# A minibinder against an HI0074 family nucleotidyltransferase subunit

The target, an HI0074 family nucleotidyltransferase substrate-binding subunit from Peptostreptococcaceae: MHVFEQSWKVMKLYLEDQGILDEAVAPRSTIRCAIKHKLISDGDIWIEMMLDRNRTSHMYDETTALNIVKLVKEKYVFEFEKLKDFLEN

The starting 65-residue binder: MSARGRRILGRLAQLAEGVSPEEVLRQLAEDAREARDDPELMEIVAALRAYARIHRAFERLLRSR

The predicted pose of the binder on its target:
């Protein structure tokens, strides 16, 4: 899931700009650090996205694509939009 | 699933392969016109448009520093 890759990297940039160094080095540590510093609030959804990224990095079949569409529509778009709004304000 | 549906779902792969979100959004606008009489396809198009807009926003943030 390409947007997830972007999202944890923008979290990392924000945290580093705040002087928080050497904690946000990988997806899981960045999410944990972002929760700690209140950049995001729902850690369970973000961990779920990270695990889904491992399953969906190869978009080979129709069933996988439909599941991503459903999850994005039902869950993930709201978390992505909240992060975007935080970082743009 | 129809050939149209498979083509529309392929927009996810285009984003992953590095096609610009602006180009993907342009293609999704055409997909919406072609699929406007199919509620299931229109839901897929709407989800993909939201996803592509978020992708565009994060890409801009990553570039701007």
């Amino acid at each position: 899931m390409h947007v997830f890759e972007q999202s944890w990297k923008v979290m990392k940039l924000y945290l580093e700009d705040q002087g928080i160094l050497d904690e946000a080095v990988a997806p899981r540590s960045t999410i944990r650090c972002a929760i700690k510093h209140k950049l995001i609030s729902d850690g369970d959804i973000w961990i779920e996205m990270m695990l889904d990224r491992n399953r969906t990095s190869h978009m080979y079949d129709e069933t996988t694509a439909l599941n991503i569409v459903k999850l994005v529509k039902e869950k993930y778009v709201f978390e992505f939009e909240k992060l975007k709004d935080f970082l743009e304000n | 699933m129809s050939a149209r549906g498979r083509r529309i779902l392929g927009r996810l792969a285009q984003l992953a392969e590095g096609v610009s979100p602006e180009e993907v959004l342009r293609q999704l606008a055409e997909d919406a016109r072609e699929a406007r009489d199919d509620p299931e396809l229109m839901e897929i198009v709407a989800a993909l448009r939201a996803y592509a807009r978020i992708h565009r926003a994060f890409e801009r943030l990553l570039r701007s520093r």

The site was largely helical. The binder's third helix lay across target V3, V10, V69, V72, F80 and L87, with polar H2, Q6, K73 and K84 alongside, while its first helix met target A65, L66 and I68. All structures and outcomes here were computed, and none was checked by experiment.

Each mutant was compared with the incumbent, the best design up to that point. Mutated positions are always the binder's, and the partners they touch are the target's.

## M1V/L15N/A16V/H55F

Binder M1 packed on target E62 and L66, L15 and A16 grazed H2, and H55 lay against H2, V3 and Q6, hydrogen bonding to H2 and Q6. Following these mutations, predicted binding was sharply reduced, and no reliable complex emerged. Phenylalanine lacks histidine's hydrogen-bonding nitrogens, which may have mattered, but no mutation could be singled out.

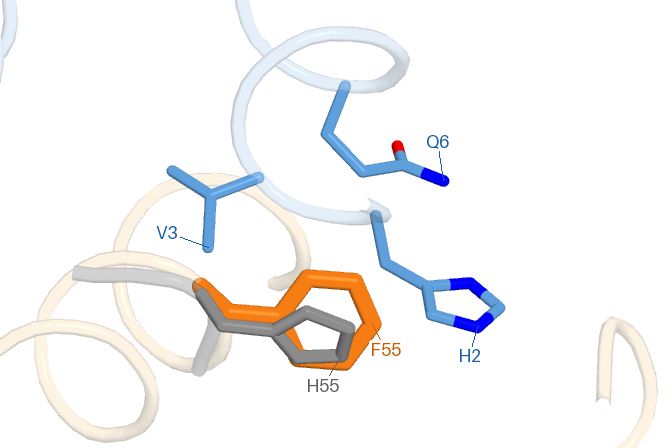
H55F beside target H2, V3 and Q6, with the old side chain gray, the new one orange and target residues blue. In every panel, a dashed line is a polar contact in that particular model; the description keeps to bonds found in a majority of the models.

## M1K/I54M/L62K

Besides M1, this mutant replaced I54, which rested on target V77, F80 and E81, and L62, which rested on Q6, K9 and V10. The variant probably bound far less strongly; its placement was uncertain. A lysine beside target K9 could have brought like charges together.

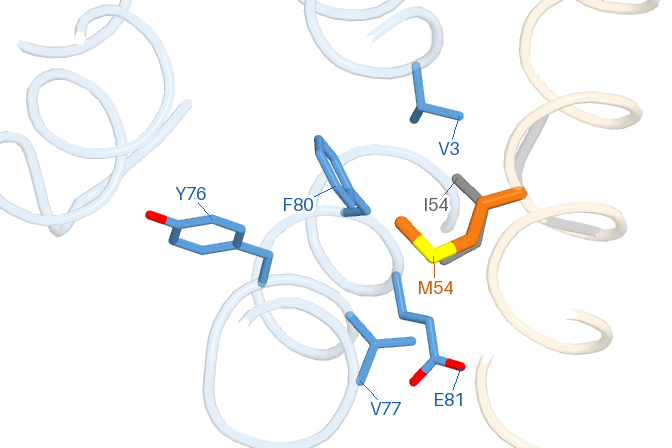
I54M, overlaid on the incumbent's pose, with target V77, F80 and E81.

## Y51L/I54A

Binder Y51 packed on target V3 and V72 and hydrogen bonded to the backbone of H2 and V3; I54 sat one turn away. Following Y51L/I54A, the target was predicted to be bound better than by the incumbent, and both mutations were kept.

L51 gave up the hydrogen bonds but reached F80 as well as V3 and V72, while A54 retained only F80. Binder A50 now met target V77, L61 met V10, and R65 formed a salt bridge with D17, although L48 left V69 and H55 lost its backbone hydrogen bond to Q6. The smaller pair may have let the helix settle more snugly on this hydrophobic patch.

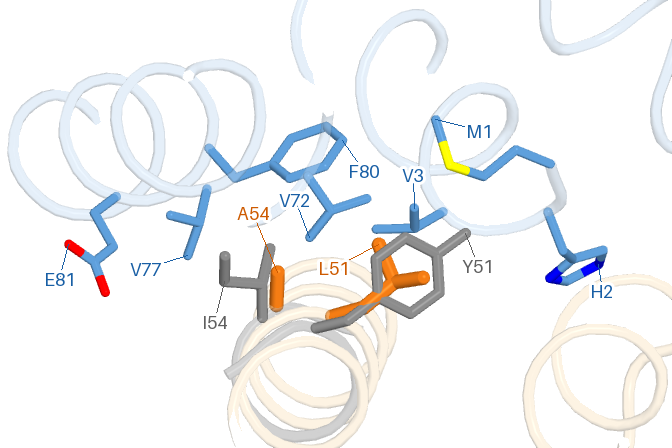
Y51L and I54A with target V3, V72, V77 and F80.

## E43D/L61M/L62N

Binder E43 formed a salt bridge with target K73, L61 packed on V10 and L87, and L62 on Q6, K9 and V10. Under these mutations, computed affinity moved upward, and the mutant became the incumbent.

D43 preserved the salt bridge, and the longer M61 added K84 and E88. N62 still packed on K9 and V10, but also hydrogen bonded to Q6 and to the backbone of Q6 and V10. Binder L15 and A16 gained backbone hydrogen bonds to target H2, and E59 reached Q6. An amide plausibly suited this partly polar edge, though the gain belonged to the set as a whole.

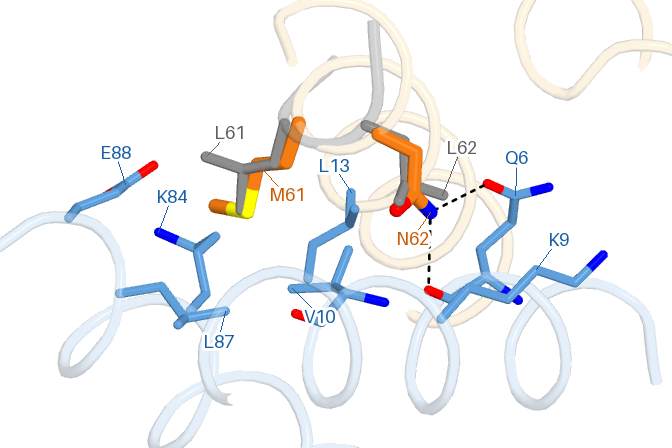
L62N and L61M with target Q6, K9, V10, K84, L87 and E88.

## A13G/H55D/A57D/E59R

Binder A13 packed on target Y60, H55 on H2 and V3, and E59 on Q6, while A57 only brushed K84. The modelled result of taking on these mutations was an improvement in binding, and all four were carried forward.

D57 formed a salt bridge with K84, and R59 hydrogen bonded to H2 while staying on Q6. G13 all but left Y60, D55 kept only V3, and the backbone bonds from binder L15 and A16 disappeared. The new polar pairings beside the hydrophobic core may have outweighed those losses.

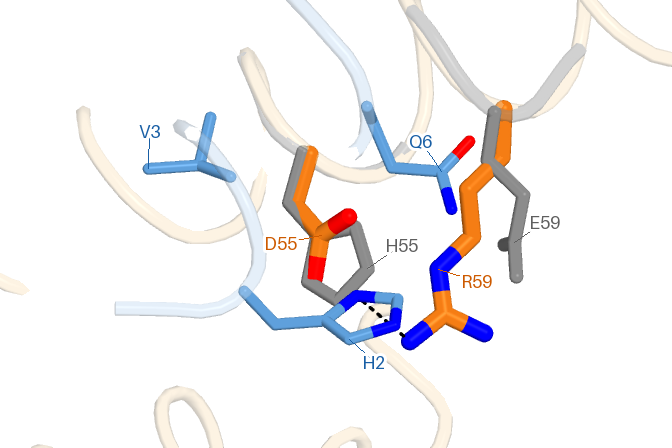
H55D and E59R with target H2, V3 and Q6.

## L15Y/L48I/N62F/R65E

Binder L15, L48 and R65 made only glancing contact with target H2, V69 and L13, respectively, whereas N62 held its hydrogen bonds to Q6 and V10. Following these mutations, predicted binding was reduced, and the incumbent stood.

Y15 gained hydrogen bonds to H2 and V3, I48 had no steady partner, and E65 still skimmed L13. F62 packed on K9 and L13 without hydrogen bonding. Binder R59 also lost its bond to target H2, and M61 lost V10. The new bonds from Y15 apparently did not repay the losses along the third helix.

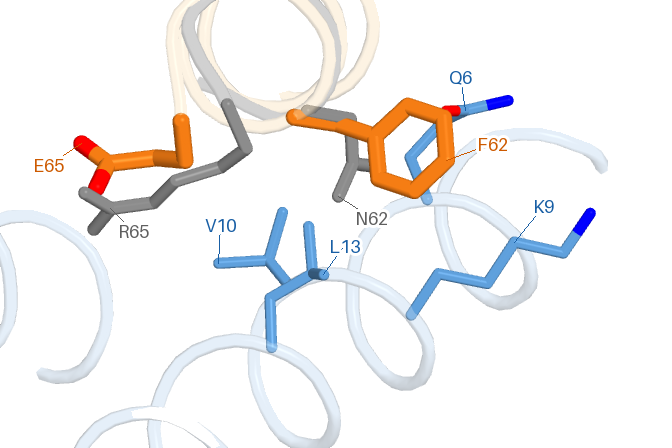
N62F and R65E with target Q6, K9, V10 and L13.

## E17Q/S20D/A46S

Binder E17 packed on target H58; S20 and A46 had no steady partner. The variant probably bound about as strongly as the incumbent and was not adopted. None of the new residues held a contact, and binder F58 slipped off target K84. The H58 contact therefore seemed dispensable.

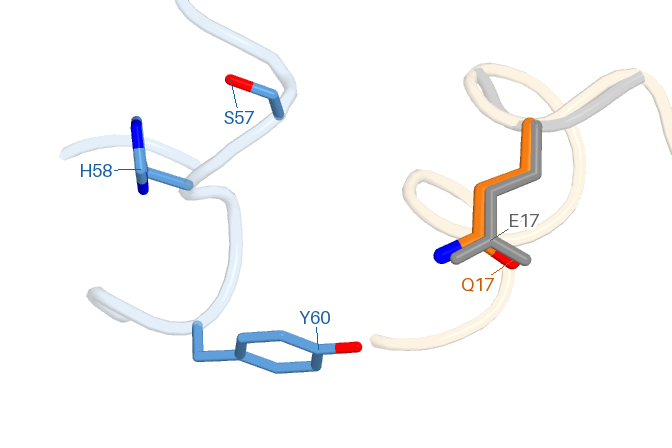
E17Q with target S57, H58 and Y60.

## L9W/G13S/G18H/A47F

Binder L9 packed on target E62, A65 and L66, and A47 on V69, V72 and K73; G13 and G18 grazed Y60 and H2, respectively. Following these mutations, the target was expected to be bound far worse than by the incumbent, with no dependable docking. Large rings at positions 9 and 47 may have propped apart closely fitted helices.

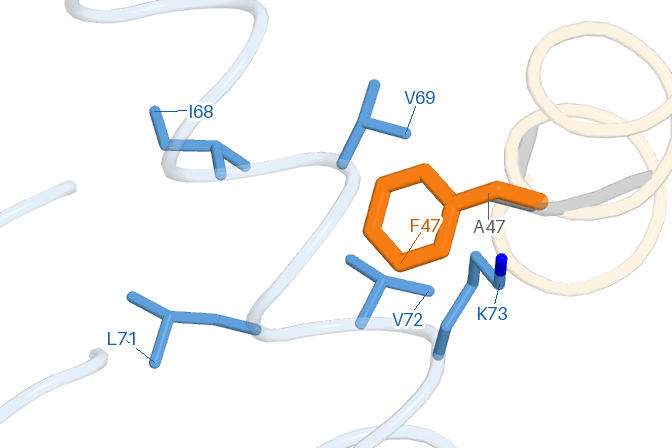
A47F, overlaid on the incumbent's pose, with target V69, V72 and K73.

## E17Q/A32E

E17Q again altered the residue on target H58, now alongside A32, a second-helix residue without a target partner. Under E17Q/A32E, computed affinity scarcely moved, and the incumbent stayed. Neither new side chain engaged the target, and binder A47 lost K73. Again, giving up H58 carried little apparent cost.

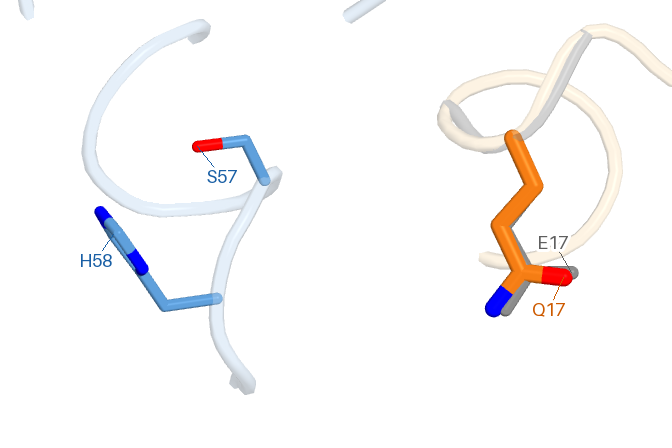
E17Q with target S57 and H58.

## A16E/F58W/M61Q/N62G

Binder F58 sat among target V3, Q6, S7, V10, F80, L83 and K84. M61 covered V10, K84, L87 and E88, N62 bonded to Q6 and V10, and A16 touched Y60. The predicted result of replacing them was a large loss of binding, without a credible complex. Tryptophan may have overfilled the pocket, but the mutant also made position 61 polar and removed the amide at 62.

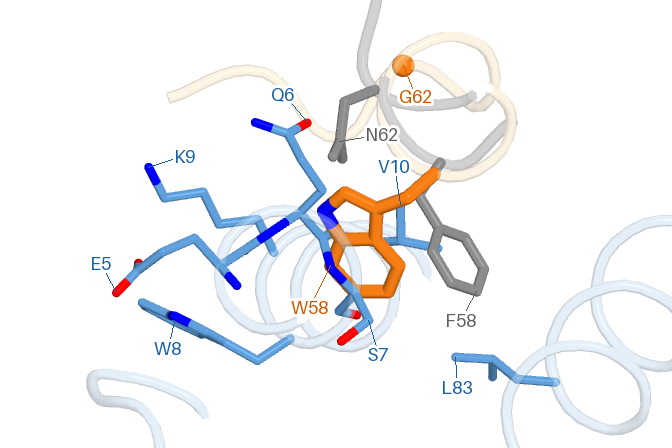
F58W and N62G, overlaid on the incumbent's pose, with target Q6, S7, K9, V10 and L83.

## G13Y/D43I/N62W/R65T

Binder D43 paired with target K73 and N62 with Q6 and V10, while G13 and R65 lay lightly against Y60 and L13, respectively. Following these mutations, modelled binding was greatly reduced, and the binder's position was unresolved. Isoleucine could not form the salt bridge, and tryptophan was unlikely to reproduce the asparagine's bonds; either might have contributed.

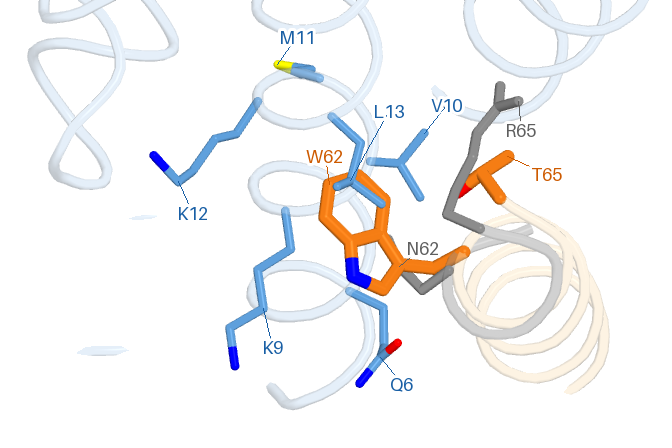
N62W and R65T, overlaid on the incumbent's pose, with target Q6, K9, V10 and L13.

## L51D/A54V/F58L

Binder L51 packed on target M1, V3, V72 and F80, A54 on F80, and F58 in the adjoining pocket. This variant probably bound much less strongly, and no trustworthy pose was found. Burying aspartate among nonpolar side chains is costly, and leucine may have left the pocket partly empty.

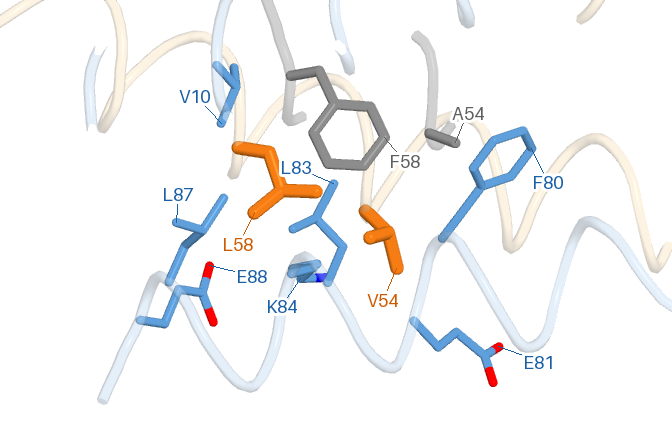
F58L and A54V, overlaid on the incumbent's pose, with target V10, F80, L83 and K84.

## A3P/A46S

Neither binder A3 nor A46 had a lasting target contact. Following A3P/A46S, the target was predicted to be bound about as well as by the incumbent, which was retained. The new residues also stayed clear of the target. Proline was presumably tolerated because, at the start of a helix, it disrupts little backbone hydrogen bonding.

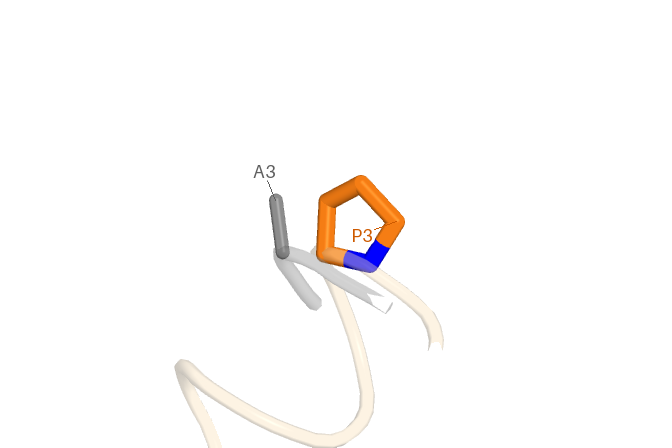
A3P, with no target residue near enough to be drawn.

## M1T/L9E/N62M

Binder M1 and L9 shared target E62 and L66, with L9 also on A65, while N62 bonded to Q6 and V10. Under these mutations, computed affinity moved steeply downward, leaving no convincing arrangement. Glutamate at position 9 would have faced a nonpolar patch and the like charge of target E62, and methionine could not replace the amide's bonds.

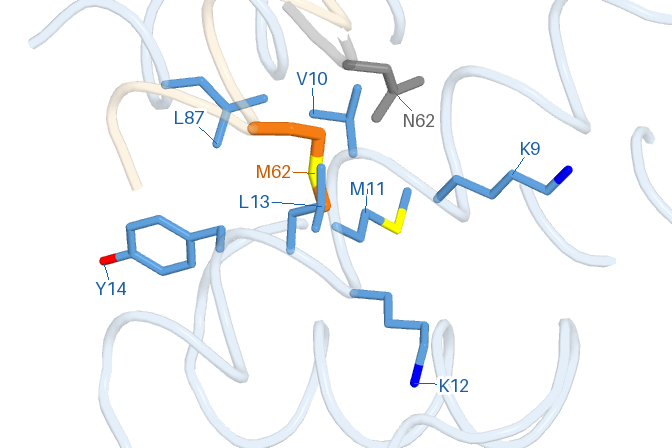
N62M, overlaid on the incumbent's pose, with target K9, V10 and L13.

## D55N/F58Y

Binder D55 touched target V3, and F58 filled the pocket between V3, V10, F80 and L83. The expected result of D55N/F58Y was a large loss of binding, with no well-defined complex. Both changes were chemically modest. A tyrosine hydroxyl may have found neither room nor a partner in the pocket, although D55N could not be excluded as the cause.

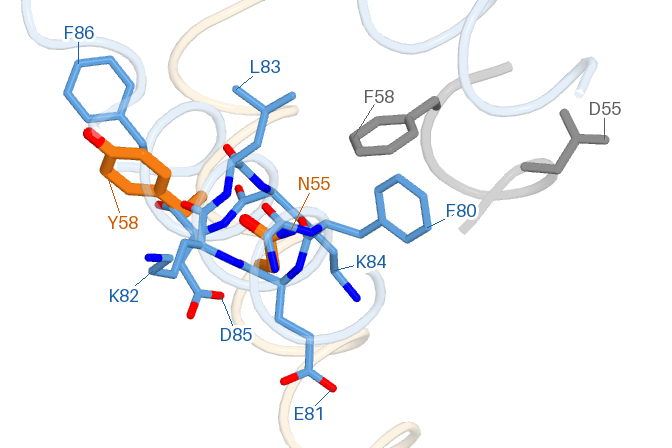
F58Y and D55N, overlaid on the incumbent's pose, with target F80, L83 and K84.

## A16Y/D55H/M61N

Binder A16 lay on target Y60, D55 on V3, and M61 across V10, K84, L87 and E88. Following these mutations, predicted binding was strongly reduced, and the pose was again unreliable. Histidine had been accommodated at position 55 earlier, so crowding by Y16 or lost hydrophobic cover at 61 seemed likelier explanations.

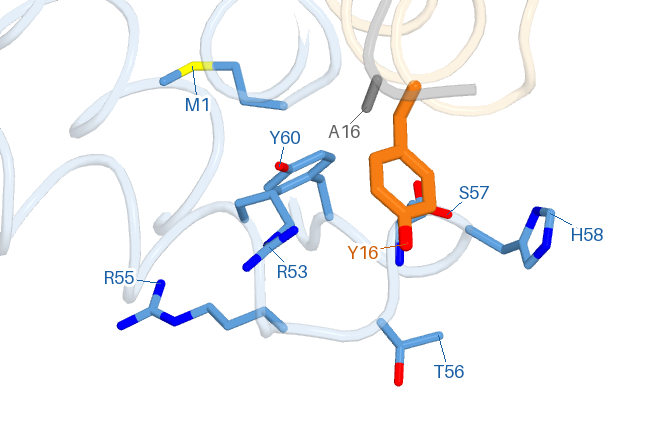
A16Y, overlaid on the incumbent's pose, with target S57, H58 and Y60.

## What the target asked of a binder

The best design combined Y51L/I54A, E43D/L61M/L62N and A13G/H55D/A57D/E59R. It had a confidently modelled interface and was predicted to bind far better than the starting design.

Its sequence: MSARGRRILGRLGQLAEGVSPEEVLRQLAEDAREARDDPELMDIVAALRALARADRDFRRMNRSR

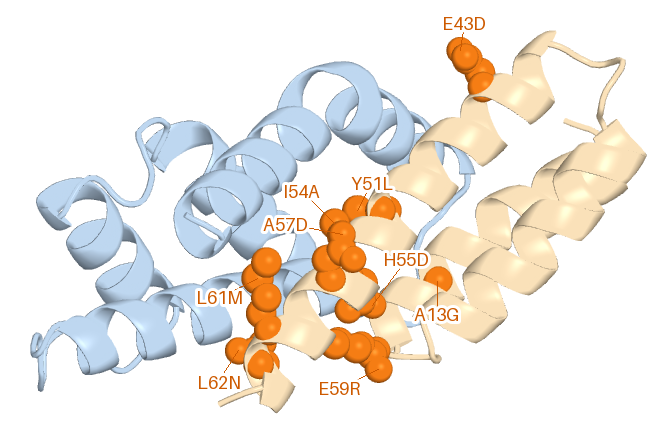
The final complex, with the target pale blue, the binder pale orange and side chains that differ from the start shown as orange spheres.

Because mutations came in groups, the preferences at single positions remained inferences. The predictions favored a closely fitted nonpolar face on the binder's third helix: phenylalanine at 58 between target V3, V10, F80 and L83, leucine at 51, alanines at 47 and 54, and methionine at 61 over target V10 and L87. On the first helix, they favored keeping leucine at 9 against target A65 and L66.

Around that core, they favored acidic residues at binder positions 43 and 57 for target K73 and K84, arginine at 59 for H2, and asparagine at 62 for Q6 and the nearby backbone. They disfavored mutants that replaced F58 or N62, put charge at 9 or 51, placed polar amides at 61, or added rings at 13, 16 or 47. The substitutions tried at binder positions 3, 17, 20, 32 and 46 made little predicted difference.